# Binder changes against the tetratricopeptide repeat protein from Rummeliibacillus pycnus

The target is a tetratricopeptide repeat protein from Rummeliibacillus pycnus.

Target sequence: MNIDKLKEEYGKLSEFIYFDGSQYFREQTSSIQRVKKFIEDAEQIINLSLINQELYFLYSTLGYAYRVINEANQAIYYFKKCLNLDEHHPKWRIVTLIRLGEAYKYANLHKKALQLFDCALNLSIDFQITNYKDFIFQHKGKCLMELGEIEFAKEYLYEALKIRKVSGHVELIQSTQTVLDYLNNNNRFE

Starting binder sequence: MSSFRSFASSGRFSRRLIRLLSYFSPEGDDVVYLYFRSRRRNNDSDDDEIEEKILRFLRFLIRSI

In silico complex, binder last:
């Protein structure tokens, strides 16, 4: 197993990962075994002599994979390792803070998650890096939804949707619209 | 970084790939390198297949943020 083969295997996991509407649209897998196989393969190559870009890929994908199988503490561990690599890479750090915040949300530490999403937003403003703002707003909105802060959740999700409609990325637009449809239906008088 | 910019300006990338690469830096350079390695090892008739693999990988990277 080498890094290029591992990247190909990682891409194949997309077929087995979905947003679970019964769990606040948290990501889940239809095959824990396939995600665990990726984790095993990735952890075997961590001990090789890797450059920082390769190591960042390993830690970030391990963090994501562990979160998807609901091993939130392991996800937090690996995303914290990303922070050690991204000190001079503001785009990496913004993405890492978003993903670390989501891992804290999966650990049911919602207030901590919100703090990290706000850190990512502040960093985005400070460095004038705007291409992750829709991800920050989406994650913050979903976190507020889980906390029961429905009107604040909708405000952030509508801002994410506005950005995503301009960029035209259909999958991201659908992701945001699905959550908004859920929130809007639950506000209807039954 | 300068090698990625040189390759991207060559006009050999599809507009779909260039649009997705605009979401990435420095990961964009890594994906471009992988793309050119794959094209060099395969015959020209596989270029569309390789591009679709790279597009799926990039879409997953974006979605997983």
């Amino acid at each position: 197993m080498n890094i290029d083969k591992l990247k190909e295997e990682y891409g194949k996991l997309s077929e087995f990962i979905y947003f679970d509407g019964s769990q606040y649209f948290r990501e889940q897998t239809s095959s824990i075994q396939r995600v665990k196989k990726f984790i095993e393969d990735a952890e075997q190559i961590i001990n090789l002599s890797l450059i920082n870009q390769e190591l960042y890929f390993l830690y970030s994908t391990l963090g994501y994979a562990y979160r998807v199988i609901n091993e939130a503490n392991q996800a937090i561990y690996y995303f914290k390792k990303c922070l050690n690599l991204d000190e001079h890479h503001p785009k990496w750090r913004i993405v890492t803070l978003i993903r670390l915040g989501e891992a804290y949300k999966y650990a049911n530490l919602h207030k901590k998650a919100l703090q990290l999403f706000d850190c990512a937003l502040n960093l985005s403003i400070d460095f004038q890096i705007t291409n992750y703002k829709d991800f920050i707003f989406q994650h913050k909105g979903k976190c507020l939804m889980e906390l029961g802060e429905i009107e604040f959740a909708k405000e952030y999700l509508y801002e994410a949707l506005k950005i995503r409609k301009v960029s035209g990325h259909v999958e991201l637009i659908q992701s945001t619209q699905t959550v908004l449809d859920y929130l809007n239906n639950n506000n209807r008088f039954e | 970084m300068s090698s990625f910019r040189s390759f991207a300006s060559s006009g050999r990338f599809s507009r779909r790939l260039i649009r997705l690469l605009s979401y990435f830096s420095p990961e964009g350079d890594d994906v471009v390198y992988l793309y050119f390695r794959s094209r060099r090892r395969n015959n020209d008739s596989d270029d569309d297949e390789i591009e679709e693999k790279i597009l799926r990988f990039l879409r997953f990277l974006i979605r997983s943020i």

Every structure and every binding outcome on this page was computed by a model that scores predicted interfaces; nothing here was measured.

1. Note: changing tyrosine 23 to arginine and arginine 63 to lysine was expected to weaken the complex with the target. The starting design stayed the baseline. In it, the binder's Tyr23, on the first helix, used its backbone to hydrogen-bond target Tyr132. Arg63, on the third helix, did more with its side chain: a hydrogen bond to the backbone of target Ser14, packing on Phe19 and a salt bridge with Glu171. The model could not place the mutant reliably, so its new contacts are unknown. Lysine keeps arginine's charge but has a smaller charged group, which may not have covered all three roles.

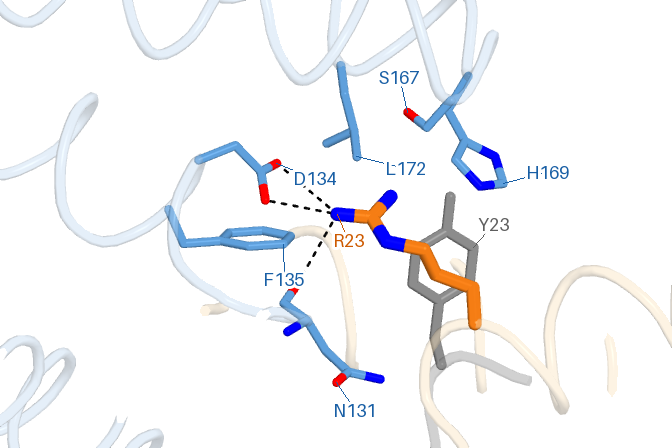
Tyrosine 23 to arginine on the binder, with the old side chain in gray, the new one in orange and target residues including Asn131, Phe135 and His169 in blue. Dashes in these pictures mark polar contacts in a single prediction; only those that persist from model to model count as bonds in the text.

2. Isoleucine 62 to alanine with arginine 63 to phenylalanine, compared with the baseline, was predicted to reduce affinity for the target, and the baseline was kept. Binder Ile62, on the third helix, had packed on target Phe135 and Leu172, next to the Arg63 contacts with Ser14, Phe19 and Glu171. No dependable interface was modelled for the mutant. Alanine offers far less greasy surface than isoleucine, and phenylalanine cannot form a salt bridge, so both changes plausibly cost something. Their shares cannot be separated.

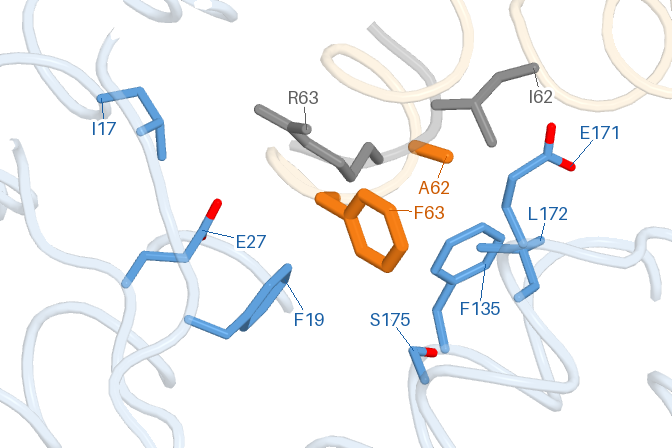
Arginine 63 to phenylalanine and isoleucine 62 to alanine, shown with target residues including Phe19, Phe135, Glu171 and Leu172.

3. Predicted consequence of serine 25 to phenylalanine, aspartate 30 to isoleucine and leucine 61 to histidine: preserved binding, with no gain that would replace the baseline. Binder Ser25, in the loop after the first helix, had only grazed target Lys91, and Phe25 found no lasting partner. On the second helix, Asp30 gave up its salt bridge with target Lys7, while Ile30 made only slight contact with target Phe57. On the third, Leu61 had brushed Tyr10 and His61 brushed Arg99 instead. Elsewhere, binder Tyr23 gained packing on Asn131 and Ile65 lost its packing on Tyr132. These small exchanges may have balanced out, which would suggest that the Asp30 salt bridge was not essential.

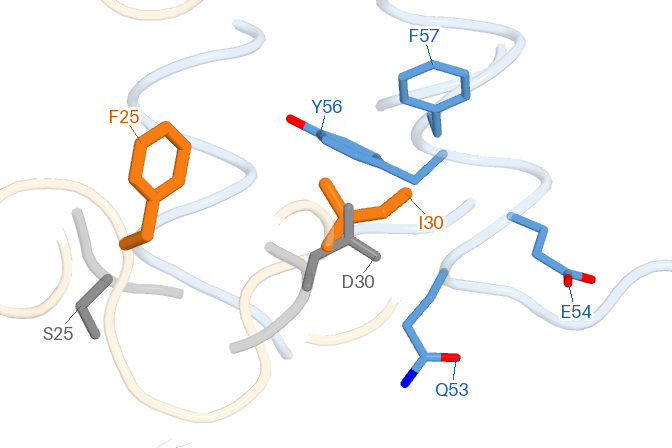
Aspartate 30 to isoleucine and serine 25 to phenylalanine, with the old binder laid onto the new pose and target residues Gln53, Glu54, Tyr56 and Phe57 drawn.

4. Following phenylalanine 57 to tyrosine, phenylalanine 60 to leucine and isoleucine 65 to alanine, this binder was predicted to bind the target much more weakly, so the baseline did not move. Binder Phe60, on the third helix, had been a broad hydrophobic contact, packing on target Tyr10, Gly11, Leu13, Ser14, Ile17 and Tyr64. Binder Phe57 had packed on target Lys7 and Phe57. Ile65, at the chain's end, had packed on Val95, Ile98, Tyr132 and Phe135, with a backbone hydrogen bond to His139. The mutant's own contacts could not be modelled with confidence. Less hydrophobic bulk at positions 60 and 65 is a likely contributor, though the three changes came together.

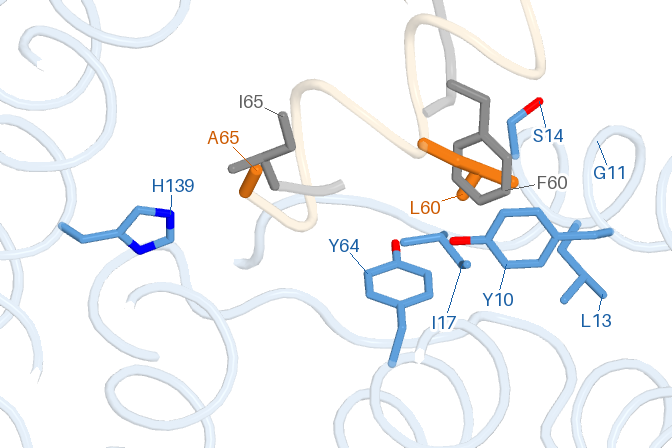
Phenylalanine 60 to leucine and isoleucine 65 to alanine, with target residues including Tyr10, Leu13, Tyr64 and His139 drawn.

5. With tyrosine 23 to serine, phenylalanine 57 to arginine and arginine 63 to glutamine, the predicted association of this binder with the target seemed to deteriorate badly, and the baseline stood. The changes touched the Tyr23 backbone bond to target Tyr132, the Phe57 packing on Lys7 and Phe57, and all the Arg63 contacts. No trustworthy arrangement replaced them. Glutamine is polar but uncharged, so it could not have kept the salt bridge with Glu171, and an arginine at position 57 would bring positive charge towards target Lys7. Either could have hurt.

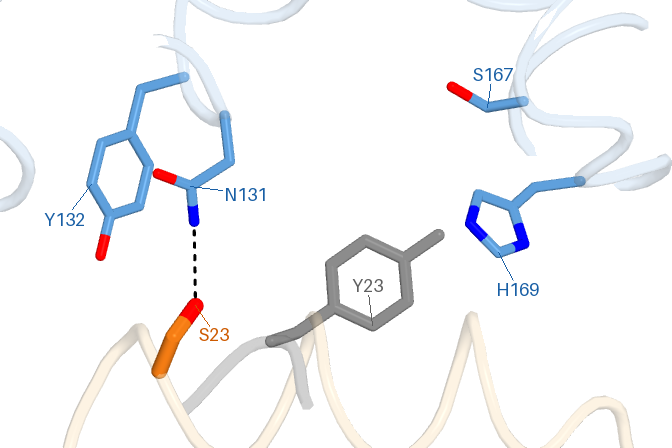
Tyrosine 23 to serine, shown with target residues Asn131, Tyr132, Ser167 and His169.

6. When leucine 20 to phenylalanine, aspartate 30 to methionine and phenylalanine 60 to asparagine were introduced into the baseline, predicted binding to the target declined. The mutant was dropped. Binder Leu20, on the first helix, had made only passing contact with target His169. Asp30 had its salt bridge with Lys7, and Phe60 its wide patch from Tyr10 to Tyr64. The model settled on no clear interface for the mutant. The likeliest cost was at position 60, where a small polar side chain replaced a large aromatic one.

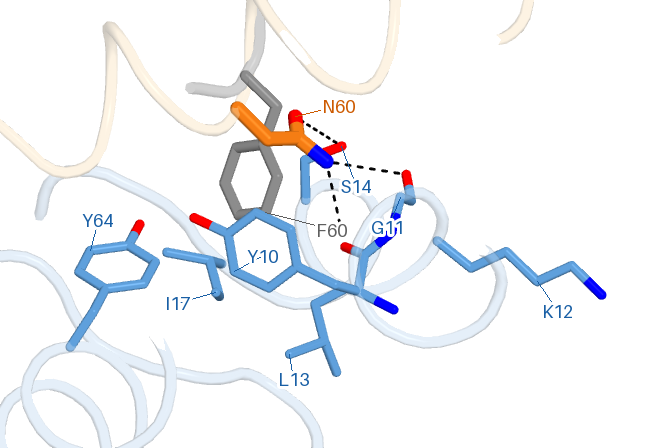
Phenylalanine 60 to asparagine, with target residues including Tyr10, Leu13, Ile17 and Tyr64 drawn.

7. Note: aspartate 30 to glutamate with phenylalanine 60 to asparagine was expected to weaken the complex with the target, leaving the baseline in place. Glutamate has the same charge as aspartate, so a salt bridge from binder position 30 to target Lys7 remained possible in principle. Asparagine 60, by contrast, could not offer the hydrophobic surface that Phe60 had laid against Tyr10, Leu13, Ile17 and Tyr64. That makes position 60 the more probable source of the loss, but the modelled interface was too uncertain to confirm it.

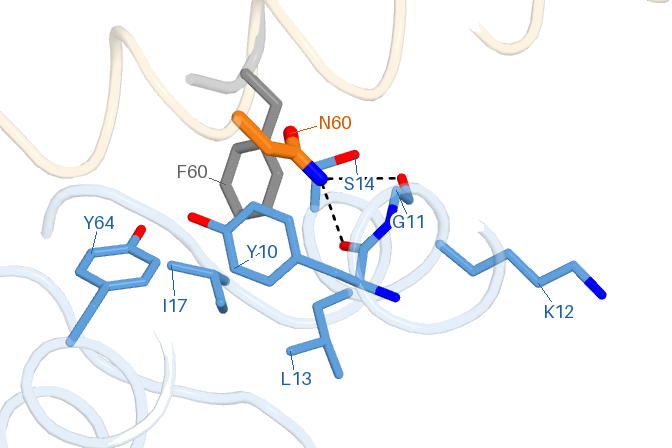
Phenylalanine 60 to asparagine beside target residues including Tyr10, Gly11, Ser14 and Tyr64.

8. Phenylalanine 60 to tyrosine with isoleucine 62 to threonine, compared with the baseline, was predicted to reduce affinity for the target sharply, and the baseline was retained. Tyrosine keeps the aromatic ring of Phe60 but adds a hydroxyl, which may be poorly suited to a patch that includes target Leu13 and Ile17. Threonine is smaller and more polar than the Ile62 that had packed on Phe135 and Leu172. The new contacts were not resolved, and the pair cannot be split.

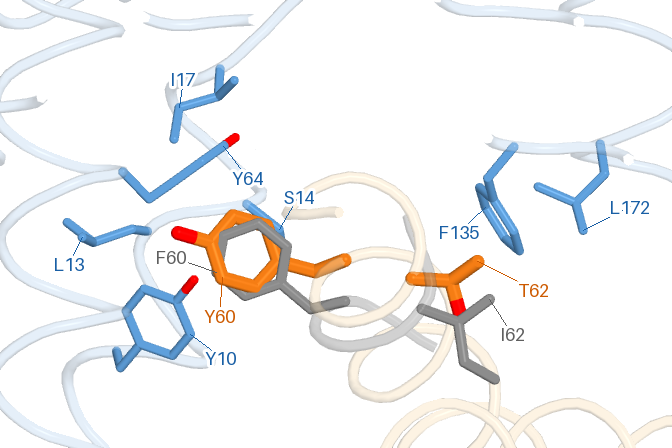
Phenylalanine 60 to tyrosine and isoleucine 62 to threonine, with target residues including Leu13, Ile17, Phe135 and Leu172 drawn.

9. Predicted consequence of serine 25 to aspartate and phenylalanine 57 to glycine: preserved binding, and the baseline was not replaced. Asp25 found no stable target contact. Gly57 kept only a light touch on target Gly11, where binder Phe57 had packed on Lys7 and Phe57. Nearby third-helix residues of the binder picked up contacts: Lys53 packed on Glu8, Arg56 packed on Gly11, and the Arg63 side chain hydrogen-bonded the backbone of Ile17. These gains may have made up for the missing ring, so Phe57 looked less critical than its packing suggested.

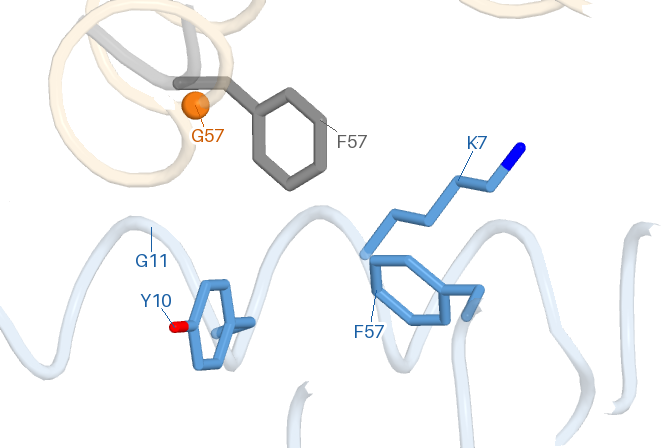
Phenylalanine 57 to glycine, shown with target residues Lys7, Tyr10, Gly11 and Phe57.

10. Following aspartate 30 to glutamate, leucine 34 to threonine and arginine 63 to isoleucine, this binder was predicted to bind the target more weakly, and the baseline was unchanged. Binder Leu34, on the second helix, had packed on target Asp4. Asp30 had paired with Lys7, and Arg63 with Ser14, Phe19 and Glu171. No firm contacts could be read for the mutant. Isoleucine 63 could still pack but had neither the charge nor the hydrogen-bonding ability of arginine, a probable part of the loss.

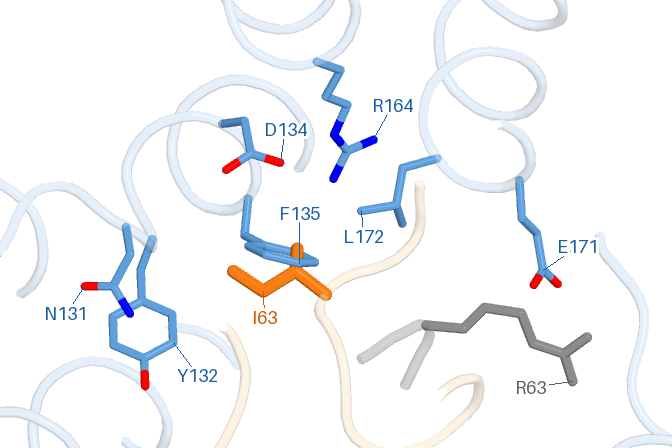
Arginine 63 to isoleucine, with the variant laid onto the earlier design's pose and target residues including Tyr132, Phe135, Glu171 and Leu172 drawn.

11. With lysine 53 to tyrosine, phenylalanine 60 to isoleucine and serine 64 to glutamine, the predicted association of this binder with the target seemed to deteriorate severely. The baseline was kept. Binder Lys53 had only skimmed target Glu8. Ser64 had been busier, packing on Tyr64 and hydrogen-bonding Arg99 through both its backbone and its side chain. The mutant's interface stayed unclear. Isoleucine is greasy but lacks the aromatic ring of Phe60, and glutamine is much bulkier than serine, so either may have disturbed the fit.

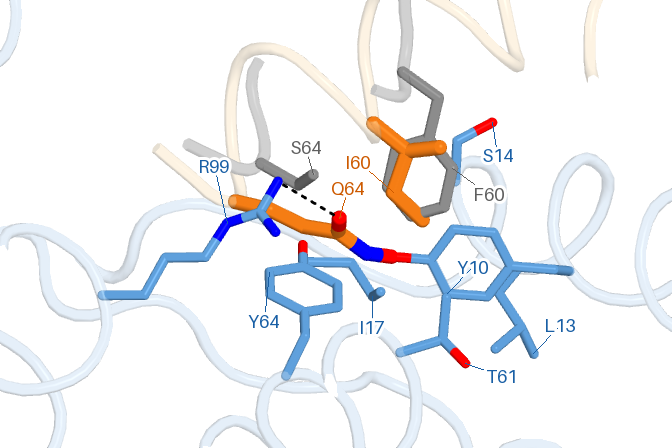
Phenylalanine 60 to isoleucine and serine 64 to glutamine, with target residues including Tyr10, Leu13, Tyr64 and Arg99 drawn.

12. When arginine 37 to phenylalanine, phenylalanine 57 to tryptophan and phenylalanine 60 to serine were introduced into the baseline, predicted binding to the target declined steeply, and the mutant was set aside. Binder Arg37, on the second helix, had formed a salt bridge with target Asp4, which an uncharged phenylalanine cannot do. Serine 60 removed nearly all the hydrophobic bulk of Phe60. Both are plausible losses. The effect of the larger ring at position 57 could not be judged, since no reliable contacts were modelled.

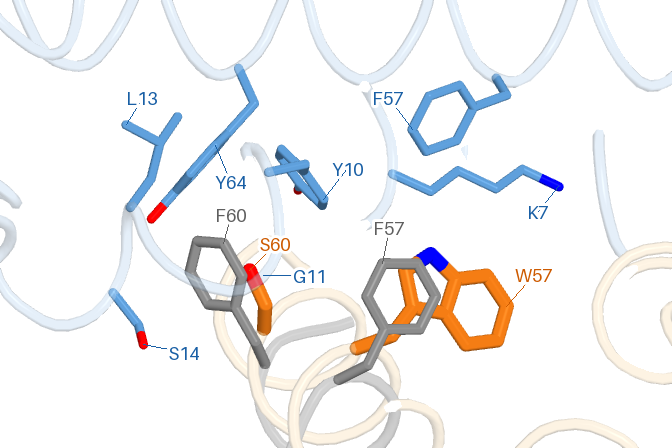
Phenylalanine 60 to serine and phenylalanine 57 to tryptophan, with target residues including Lys7, Tyr10, Phe57 and Tyr64 drawn.

13. Note: phenylalanine 57 to lysine, phenylalanine 60 to leucine and isoleucine 65 to serine was expected to weaken the complex with the target considerably. The baseline held its place. The same three binder positions had changed together before, with tyrosine, leucine and alanine. Here serine put a small polar side chain where Ile65 had packed on target Val95, Ile98, Tyr132 and Phe135, a poor match for such a greasy area. That is a likely factor, but the mutant's contacts were undefined and the three changes remain tangled.

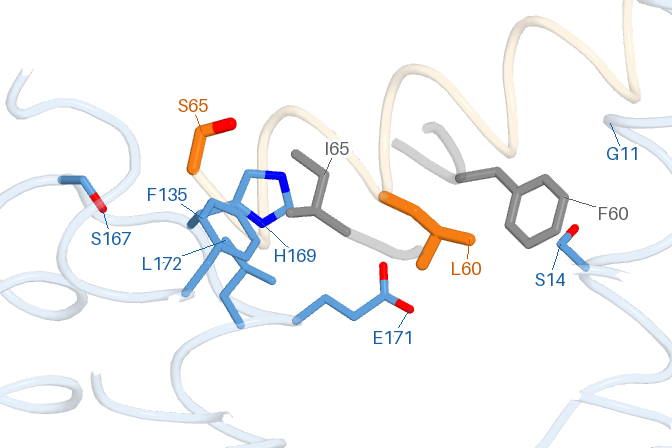
Phenylalanine 60 to leucine and isoleucine 65 to serine, with the variant laid onto the earlier design's pose and target residues including Gly11, Ser14, Phe135 and His169 drawn.

14. Serine 25 to threonine, aspartate 30 to glutamate and phenylalanine 60 to tyrosine, compared with the baseline, was predicted to reduce affinity for the target, so the baseline carried on. Ser25 had barely met target Lys91, and glutamate preserved the charge at position 30. Tyrosine 60 again put a hydroxyl on the ring that had packed between target Tyr10 and Tyr64, and that added polarity may have been the main cost. No settled set of contacts was available to test the idea.

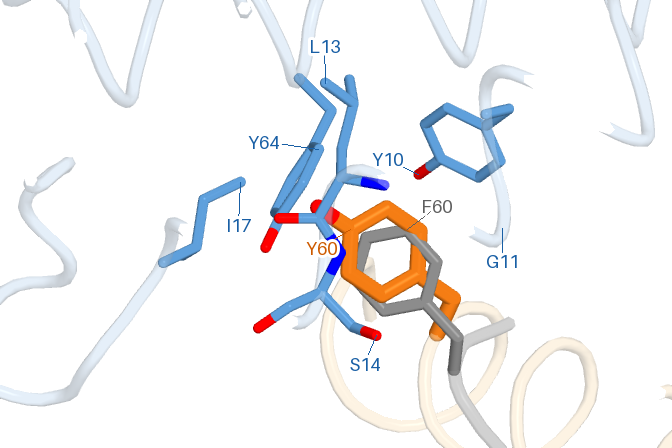
Phenylalanine 60 to tyrosine, shown with target residues including Tyr10, Leu13, Ile17 and Tyr64.

15. Predicted consequence of leucine 20 to tyrosine and serine 64 to threonine: strengthened binding. This mutant became the new baseline. On the first helix, Tyr20 packed on target His169, which Leu20 had only grazed. Thr64 kept everything Ser64 had done: packing on Tyr64 and hydrogen bonds to Arg99 from backbone and side chain. Binder Leu61 also gained packing on Tyr10. The larger aromatic side chain at position 20 probably helped by reaching His169, though the two changes were not tried apart.

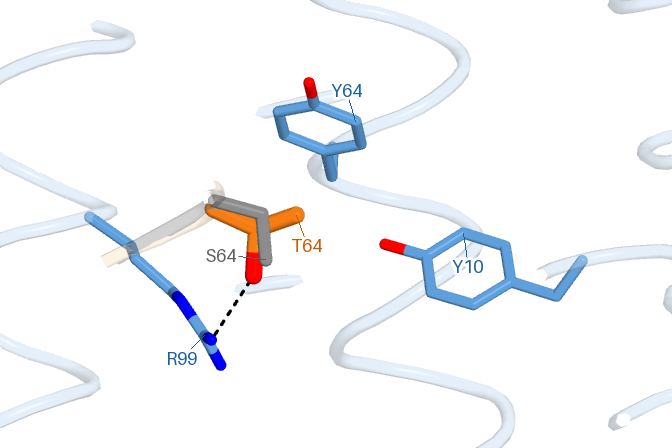
Serine 64 to threonine, with target residues Tyr10, Tyr64 and Arg99 drawn.

16. Following glutamate 27 to asparagine, aspartate 30 to tyrosine and isoleucine 65 to tyrosine, this binder was predicted to bind the target far more weakly, and the baseline with Tyr20 and Thr64 was kept. Binder Glu27, at the start of the second helix, had packed on target Tyr56 and Phe57, hydrogen-bonded Ser60 and formed a salt bridge with Arg99. Asparagine has no charge to pair with Arg99, a probable loss. Ile65 had packed on Val95 and Phe135, and tyrosine there may have been too large. The model gave no clear view of the result.

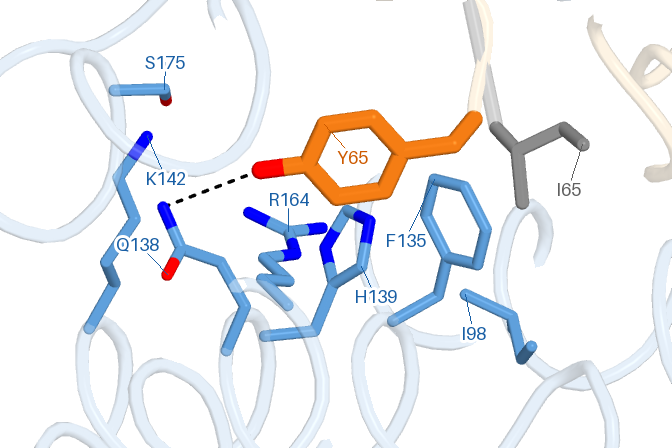
Isoleucine 65 to tyrosine, with target residues including Ile98, Phe135, His139 and Arg164 drawn.

17. With glutamate 27 to aspartate and arginine 63 to tyrosine, the predicted association of this binder with the target seemed to deteriorate strongly, and the baseline stayed. Aspartate keeps the negative charge of Glu27 on a shorter side chain, which may not have served Tyr56, Phe57, Ser60 and Arg99 together. In this baseline, the Arg63 side chain hydrogen-bonded the backbones of target Ser14 and Ile17 and packed on Phe19. Tyrosine lacks its positive charge. The mutant's contacts were too poorly defined to say which change mattered more.

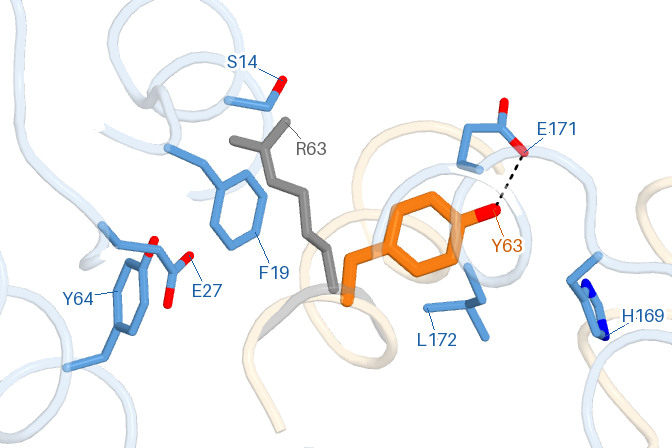
Arginine 63 to tyrosine, with target residues including Ser14, Phe19, Glu27 and Glu171 drawn.

18. When tyrosine 23 to lysine, phenylalanine 24 to tyrosine and aspartate 30 to tyrosine were introduced into the baseline, predicted binding to the target improved greatly, and this mutant took over as the baseline. Lys23 kept the backbone hydrogen bond to target Lys91. Tyr24 kept its backbone bond to Tyr132 and its packing on His169, adding Tyr132 and Phe135 while losing Asn131. Tyr30 gave up the salt bridge with Lys7 but packed on Gln53, Glu54 and Phe57 and hydrogen-bonded Glu54. Around it, binder Val31 packed on Phe57, Leu34 on Ile3 and Tyr35 on Lys7. Small contacts from Phe60 to Ile17 and Leu61 to Tyr10 were lost. The broad aromatic contact at position 30 was the clearest gain and probably a large part of the improvement, but no mutant isolated it.

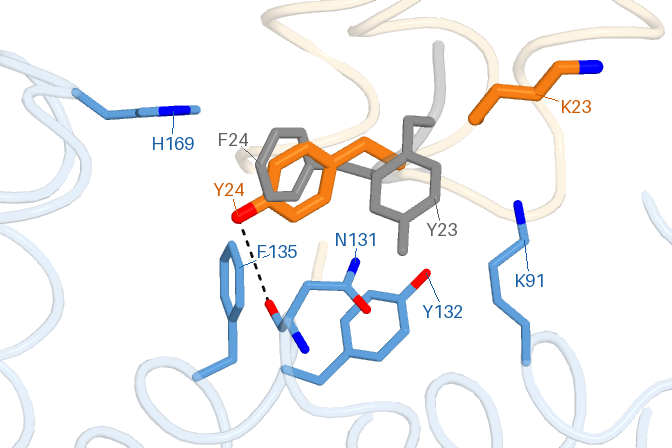
Phenylalanine 24 to tyrosine and tyrosine 23 to lysine, with target residues Lys91, Asn131, Tyr132, Phe135 and His169 drawn.

The last mutant was the best design overall, predicted to bind far more strongly than the starting one.

Final binder sequence: MSSFRSFASSGRFSRRLIRYLSKYSPEGDYVVYLYFRSRRRNNDSDDDEIEEKILRFLRFLIRTI

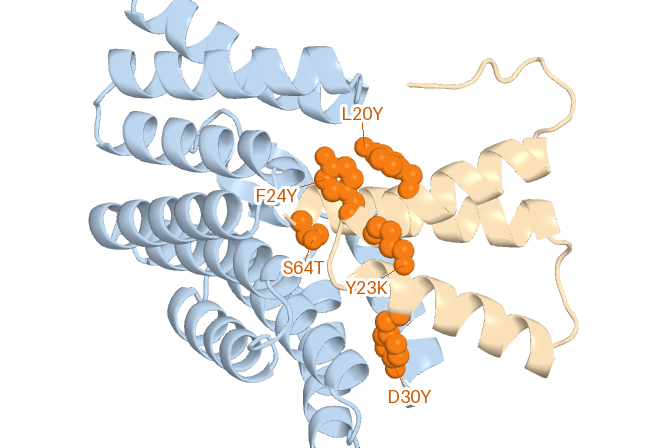
The whole final complex, with the target in pale blue, the binder in pale orange and the side chains that differ from the start as orange spheres.

What this target wants from a binder

The predictions favor a large, purely hydrophobic aromatic at binder position 60, against target Tyr10, Gly11, Ser14 and Tyr64. Leucine, isoleucine, asparagine, serine and tyrosine all appeared there in weaker mutants, though never alone. Isoleucine suits position 62, against Phe135, and position 65, against Val95, Ile98 and Phe135; smaller or more polar replacements, and tyrosine at 65, all came with losses.

Charge matters at three places. Arginine 63 reaches the Ser14 backbone and Phe19, and none of its five replacements, lysine included, came without a loss. Glutamate 27 serves Ser60 and Arg99, and neither aspartate nor asparagine did well in its place. Arginine 37 pairs with Asp4; its one replacement, phenylalanine, came in a much weaker mutant. All of these were tested only in combination.

Position 30 favors tyrosine over a salt bridge to Lys7, provided the rest of the interface is intact, since the same change also appeared in a failed combination. Position 24 accepts tyrosine, and position 64 accepts a small hydroxyl side chain that can hydrogen-bond Arg99. Position 23 works through its backbone, so its side chain may be freer. Tyrosine 20 came with a gain, but its packing on His169 is not among the final design's clear contacts.

Positions 25 and 57 look more forgiving: aspartate and glycine there together left predicted binding unchanged. The main things to avoid are shrinking or adding polarity to the hydrophobic contacts at 60, 62 and 65, and removing the charges at 27 and 63.